The target was a bacterial DUF4440 domain-containing protein. Its binding site combined glycine-rich loops with neighboring strands and a helical surface.

Target sequence: MLKTIIGCFLLFLATGISYAQDETSKQEIIELSKTKWQWMADKEADKLAELFDEKAVFVHMGGSWGKEQEVNIIRSGGIWYKKADIHEVSVEIIDNTAILLNRITLIAEVGGNEVTNPFEVTEVYIKKAEGWKLGSLSFTKLMGFGDQ

Starting minibinder, 63 residues: SIYSEEQIEEILEGSEEKLKEMPQAIKNLFKWKKEKGFDDPPLTRMILRYFIFQYASEILELL

The predicted pose of the binder on its target:
């Protein structure tokens, strides 16, 4: 009886410690994503280049490209992510991977054209020795059915 | 095909006659390029693809 009670208590503590670590990581990713959107709005290309993993891939409606192209787009203002109004966010931690979804209204300027779109945006972060790095950013346009 | 590399190249090489047939966003892009002195052909192609796809999505929303 006593050995069984101690075993259950230790398992309960270990589960609680793992849960707390995941919730800390989720909150860290939520704040990092908000910071990323602000840096994109401010065209902080060098800070974003530091956040982006060297193998990062970016998926847009017009195609996908790598880190160098995305940083150049932001620096030049070819796509200016002027304001991301975040309506909902969720994060799942899977080992060293964080998958963030945010439903946003994005006001952007693309090649001199202001456009406003509702998106579900997927952000994939990888935990590395130097911290969390963005591995992918993917825009899914909501087609009138996802504006709730 | 609806947005092949050949069609993109025709837009990039196009005269004023071809440009007047394009959606307004593409016309605005070329005006913006001229006003800003923006000359980066790979980046221009990426932006063209963005608008060609965006325009198609807006048509679908009307259906």

The binder's third helix lay against the target's Gly111, Gly112 and Asn113, while its fourth helix covered a more hydrophobic surface that included Met61, Trp65, Ile73 and Val110. All structures and changes in binding were computed, not measured. Each variant was made from the running best and compared with it.

The first variant changed binder leucine 29, which rested on target Gly111, to aspartate. It ranked worse than the starting design, and no reliable pose was obtained. A carboxylate is plausibly costly to bury against a glycine, although there were no contacts to confirm this.

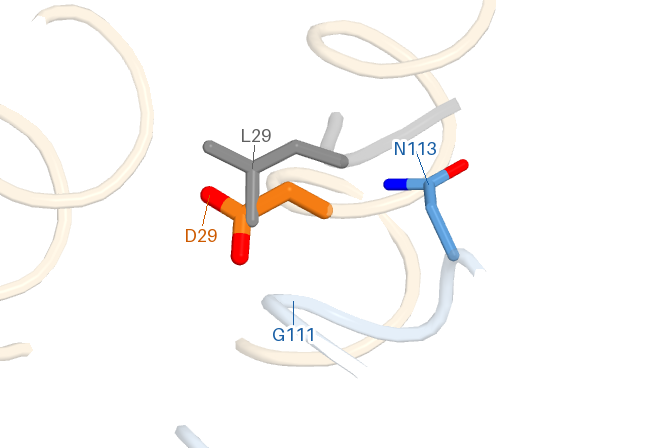
Leucine 29 to aspartate near target Gly111 and Asn113, with the old side chain gray, the new one orange and target residues blue. Each close-up shows one of several predicted models, with close polar atoms joined by dashes; some don't hold up in repeat predictions, and the text doesn't count them.

The next variant combined arginine 49 to glutamate, phenylalanine 51 to asparagine and glutamate 61 to glutamine. On the target, the arginine had touched Gly62, the phenylalanine had covered Val110 and Asn113, and the glutamate had grazed Lys141 through Gly144. The combination was predicted to weaken binding. Its placement was uncertain, so lost hydrophobic packing and charge reversal remained only possible causes.

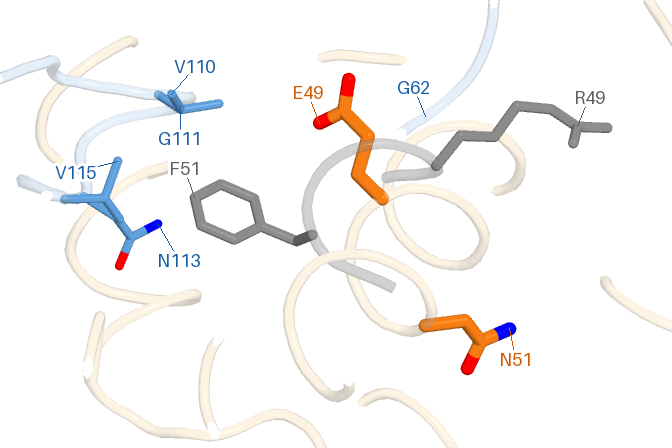
Phenylalanine 51 to asparagine and arginine 49 to glutamate, overlaid on the earlier pose, with target Gly62, Val110 and Asn113.

Asparagine 28 to histidine was tried with proline 42 to glutamate and phenylalanine 53 to methionine. The asparagine had hydrogen-bonded to target Asn113, the proline had no persistent partner, and the phenylalanine had lain on target Met61. This variant ranked better and became the running best. Binder His28 kept the hydrogen bond, Glu42 made no lasting contact, and Met53 reached target Gly62 as well as Met61. A flexible methionine may have fitted the loop better, or removing proline may have helped the helix, but no mutation was isolated.

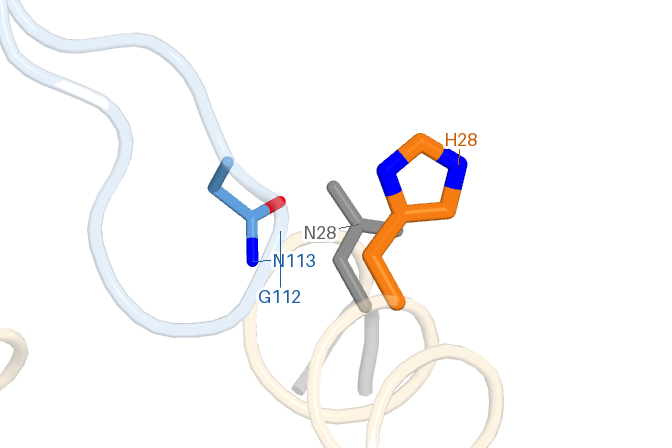
Asparagine 28 to histidine beside target Gly112 and Asn113.

Alanine 25 to leucine, phenylalanine 38 to alanine and glutamate 61 to aspartate followed together. Binder Ala25 had made a backbone hydrogen bond to target Asn113, while the loop residue Phe38 had met target Ser76 and Glu61 had met target Met143. The set was computed to be unfavorable. Without a dependable model of the complex, contacts could not explain the result.

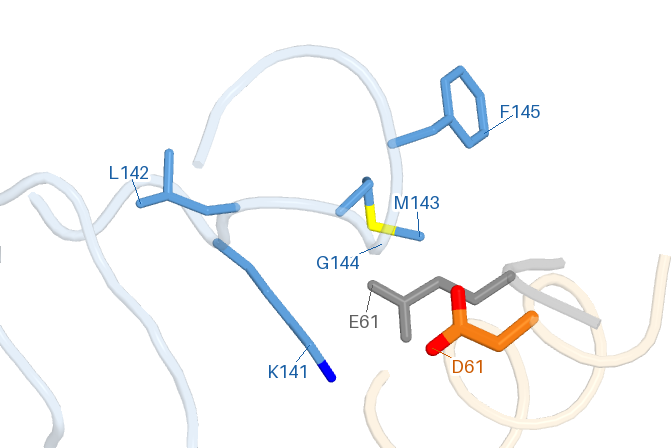
Glutamate 61 to aspartate beside target Lys141 through Phe145.

Alanine 25 to serine then altered, on its own, the residue whose backbone bonded to target Asn113. Predicted binding was essentially unchanged, and alanine was retained. The bond survived, as expected of a main-chain interaction, although binder Ile47 lost contact with target Val110. The hydroxyl apparently added little.

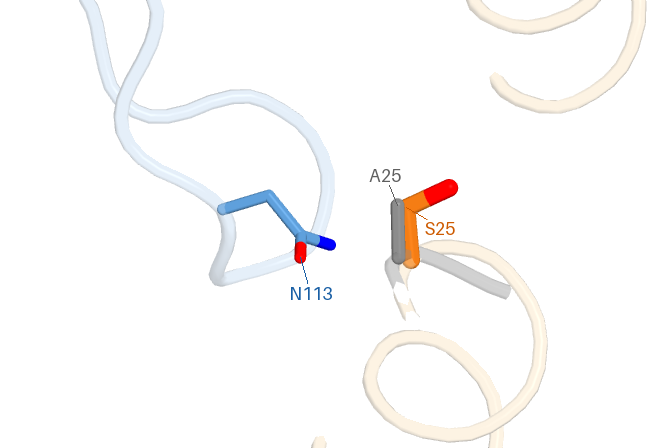
Alanine 25 to serine beside target Asn113.

In the binder's fourth helix, phenylalanine 51 to leucine replaced the ring lying against target Val110 and Asn113. The mutation was predicted to strengthen binding greatly and was carried forward. Leucine kept the same partners. Elsewhere, binder Leu43 gained target Gln69 and binder Tyr50 gained target His60, while binder Ile47 left target Gly111. A smaller but still hydrophobic side chain probably let the helix settle more comfortably across the site.

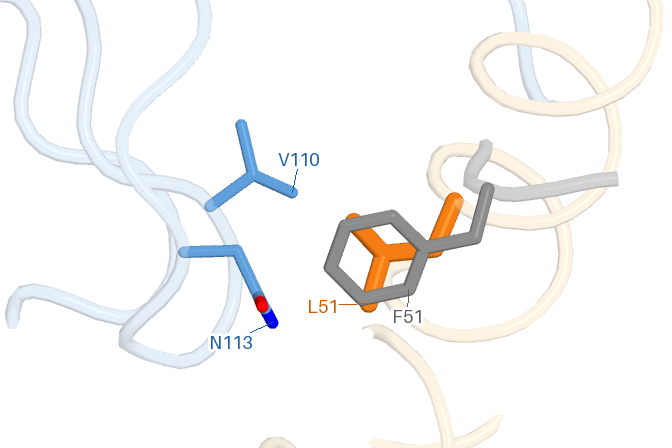
Phenylalanine 51 to leucine with target Val110 and Asn113.

Another variant joined alanine 25 to leucine, phenylalanine 38 to asparagine and glutamate 42 to lysine. These residues had respectively bonded to target Asn113, leaned on Ser76 and brushed Gln69. The variant ranked far worse. Leucine touched Asn113 without the backbone bond, asparagine scarcely reached Ser76, and lysine stayed at the fringe of Gln69. Binder Leu43 and Ile47 also lost contacts with the target helix, suggesting a general loosening.

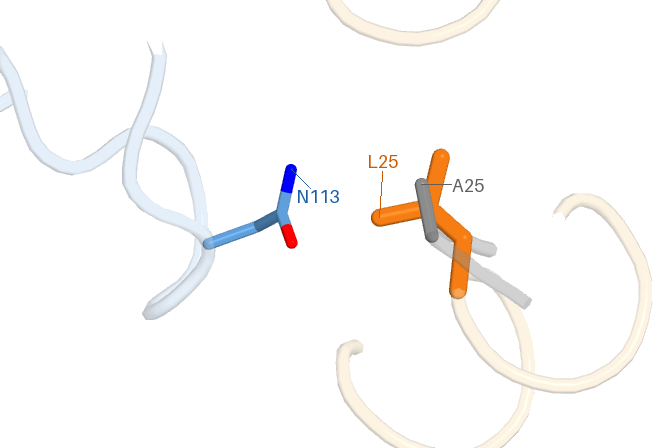
Alanine 25 to leucine beside target Asn113.

Glutamate 42 to aspartate was combined with leucine 43 to phenylalanine and leucine 51 to glutamine. Binder Glu42 had skimmed target Gln69, Leu43 had nestled among target Gln69, Asn72 and Ile73, and Leu51 had covered target Val110 and Asn113. The result was expected to be a much weaker binder. Aspartate had no stable partner, phenylalanine lay on target Ile73 and Gly78, and glutamine made only glancing contact with Val110 and Asn113. Disturbed packing at both leucine positions was a likely cause, though their shares could not be separated.

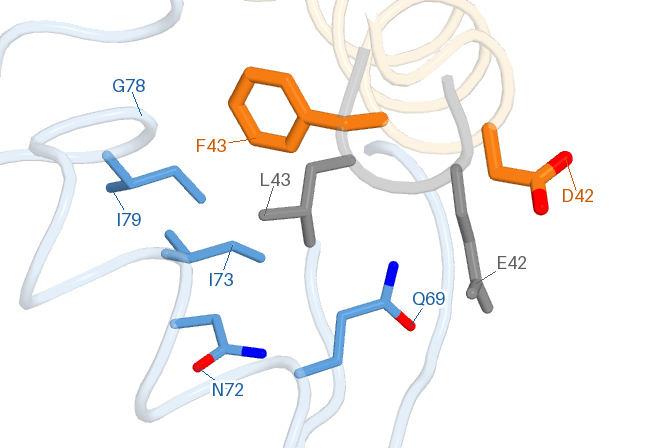
Leucine 43 to phenylalanine and glutamate 42 to aspartate with target Gln69, Asn72, Ile73 and Gly78.

Tyrosine 50 to tryptophan enlarged a binder ring that touched target His60, Met61, Ile79 and Val110. The mutation was predicted to stabilize the complex and entered the running best. Tryptophan exchanged Ile79 for Val115 and kept the other partners. Binder Met46 gained target Ile73, whereas binder Leu43 lost target Gln69 and binder Ser57 lost its hydrogen bond to target Lys141. The broader indole probably covered this largely hydrophobic patch well enough to outweigh those losses.

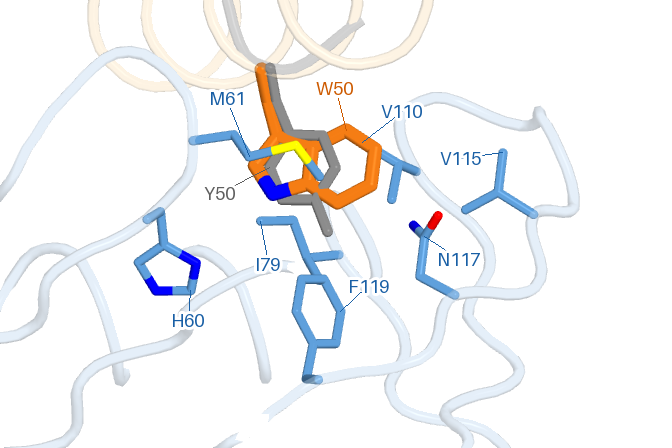
Tyrosine 50 to tryptophan among target His60, Met61, Ile79, Val110 and Val115.

In the binder's third helix, tryptophan 32 was changed to valine. Its ring had spanned target Gly77, Gly78, Gly111 and Gly112. This was computed to be highly unfavorable. Valine only grazed Gly111 and Gly112, and neither a new salt bridge from binder Lys36 to target Glu109 nor the arrival of binder Phe38 on target Gly77 and Gly78 compensated. Glycines leave their backbone exposed, which likely suited a wide, flat ring.

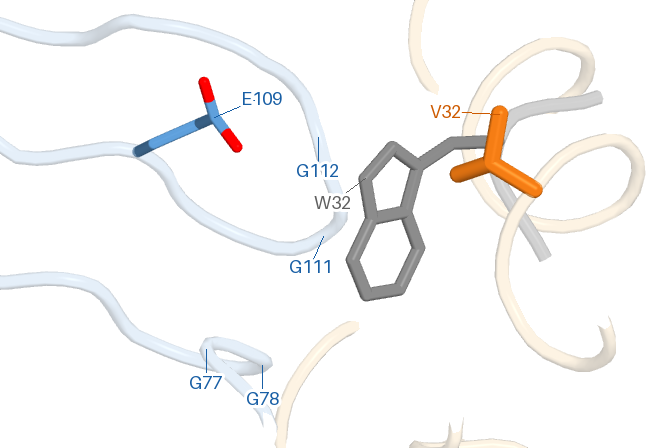
Tryptophan 32 to valine with target Gly77, Gly78, Gly111 and Gly112.

Phenylalanine 38 to tyrosine added a hydroxyl to the binder loop residue resting on target Ser76. The variant ranked much worse. The ring still met Ser76, and binder His28 and Ser57 gained hydrogen bonds, but His28 no longer packed against target Gly112, nor Trp50 against target Val115. The hydroxyl may have been poorly accommodated, yet the contacts did not explain so large a penalty.

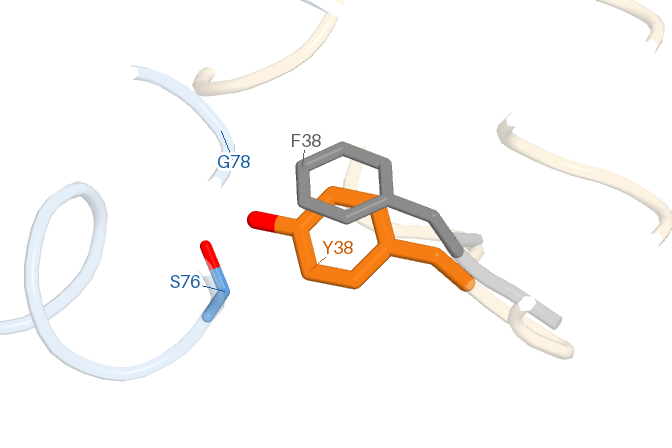
Phenylalanine 38 to tyrosine near target Ser76 and Gly78.

Histidine 28 to tyrosine, leucine 29 to arginine and glutamate 42 to glutamine came next. In the running best, the histidine touched target Asn113 and bonded to the Gly112 backbone, the leucine lay on target Gly111, and the glutamate now hydrogen-bonded to target Gln69. The mutations were predicted to destabilize the complex severely. In a shifted pose, tyrosine met target Asn113 and Val115, arginine made a backbone hydrogen bond to Asn113, and glutamine had no regular partner. Binder Ala25 lost its backbone bond. The larger side chains may have displaced the third helix along the target loop.

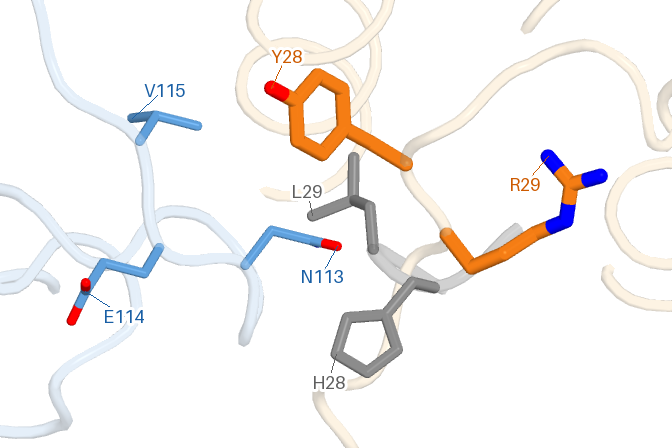
Histidine 28 to tyrosine and leucine 29 to arginine, with the old binder overlaid on the new pose, near target Asn113, Glu114 and Val115.

A further variant carried histidine 28 to glutamate, tryptophan 32 to asparagine and methionine 53 to tryptophan. On the target, the original residues had engaged Gly112 and Asn113, the glycine pairs, and Met61, respectively. Binding was predicted to weaken sharply. Glutamate hardly reached the target, asparagine bonded to the Gly111 backbone and touched Gly112 but left Gly77 and Gly78, and the new tryptophan covered Met61 and Gly62. The earlier valine variant suggested that losing the ring at position 32 contributed.

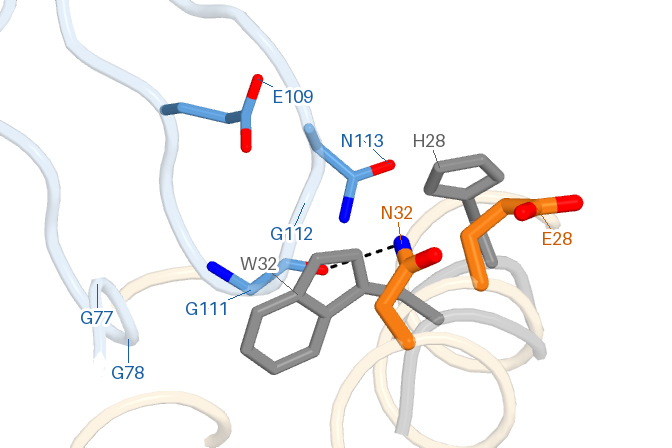
Tryptophan 32 to asparagine and histidine 28 to glutamate with target Gly77, Gly78 and Gly111 through Asn113.

Leucine 43 to phenylalanine was then tested alone, at a binder position touching target Asn72 and Ile73. It was computed to be strongly unfavorable. The ring kept Ile73 but traded Asn72 for Gly78. Binder Glu42 lost its bond to target Gln69, and binder Met46 lost target Gln69 and Ile73. Despite contacts gained farther along the helix, the extra bulk seemed to pry these neighbors from the target.

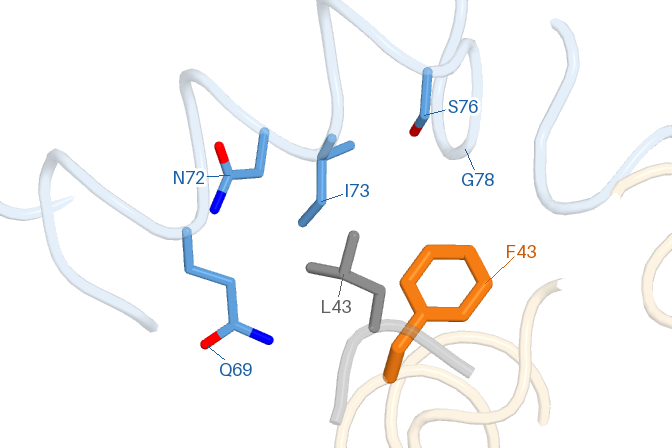
Leucine 43 to phenylalanine with target Gln69, Asn72, Ile73 and Gly78.

Histidine 28 to leucine was accompanied by leucine 43 to valine and methionine 46 to aspartate. The histidine had bonded to target Gly112, the leucine had touched target Asn72 and Ile73, and the methionine had stretched over target Trp65, Gln69 and Ile73. A far weaker binder was expected from this combination. Leu28 retained only packing against target Asn113, Val43 met target Gln69 and Ile73, and Asp46 lay by target Gly62 and Trp65. Lost hydrogen bonding and a charge against an aromatic surface could both have contributed.

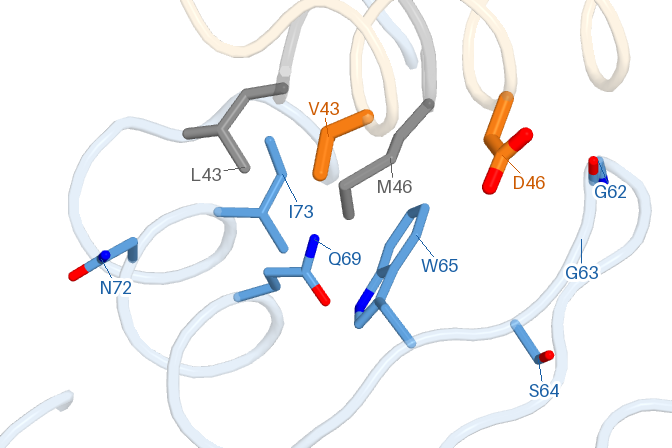
Methionine 46 to aspartate and leucine 43 to valine with target Gly62, Trp65, Gln69, Asn72 and Ile73.

Leucine 29 to serine shortened the binder side chain facing target Gly111. The variant ranked far worse. Serine still touched Gly111, and other contacts rearranged, with binder Trp50 exchanging target Val115 for Ile79. These shifts did not clearly account for the size of the effect, but the aspartate, arginine and serine variants were all consistent with a preference for nonpolar bulk here.

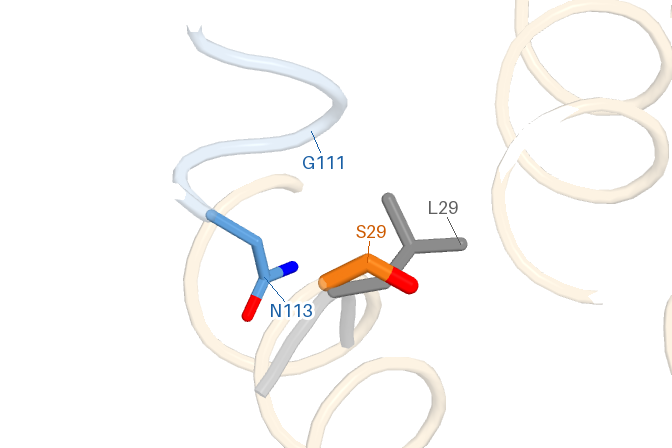
Leucine 29 to serine near target Gly111 and Asn113.

The best design overall therefore carried asparagine 28 to histidine, proline 42 to glutamate, tyrosine 50 to tryptophan, phenylalanine 51 to leucine and phenylalanine 53 to methionine. It ranked far better than the start, and its interface was predicted with confidence.

Final sequence: SIYSEEQIEEILEGSEEKLKEMPQAIKHLFKWKKEKGFDDPELTRMILRWLIMQYASEILELL

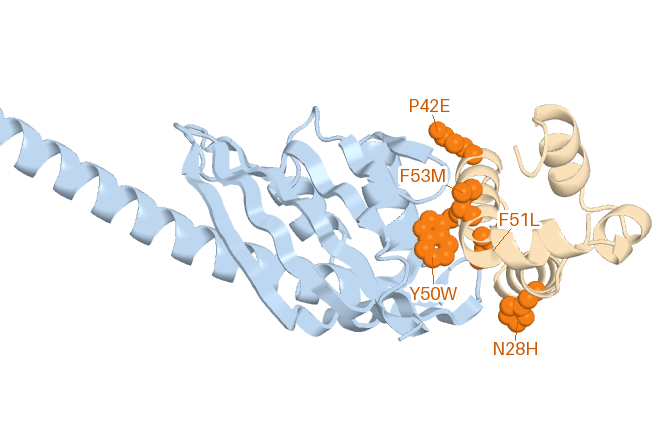
The whole final complex, with the target pale blue, the binder pale orange and side chains that differ from the start as orange spheres.

The predictions favored hydrophobic side chains sized to each part of the site. Binder Trp32 supplied a flat face for the target's glycine loops, with Leu29 alongside, and binder Trp50 covered target His60, Met61, Val110 and Val115. Leucine was preferred to phenylalanine both at position 43, against the target helix, and at position 51, against target Val110 and Asn113. At position 38, phenylalanine was preferred even to tyrosine. Alanine or serine at position 25 preserved the backbone bond to target Asn113. Support for the binder's hydrogen-bonding His28 and Glu42, and its flexible Met46 and Met53, was less direct because they were only changed in combinations. The predictions argued against shrinking Trp32, placing a ring at position 43 or making the hydrophobic contacts polar, even when a new hydrogen bond or salt bridge appeared in exchange.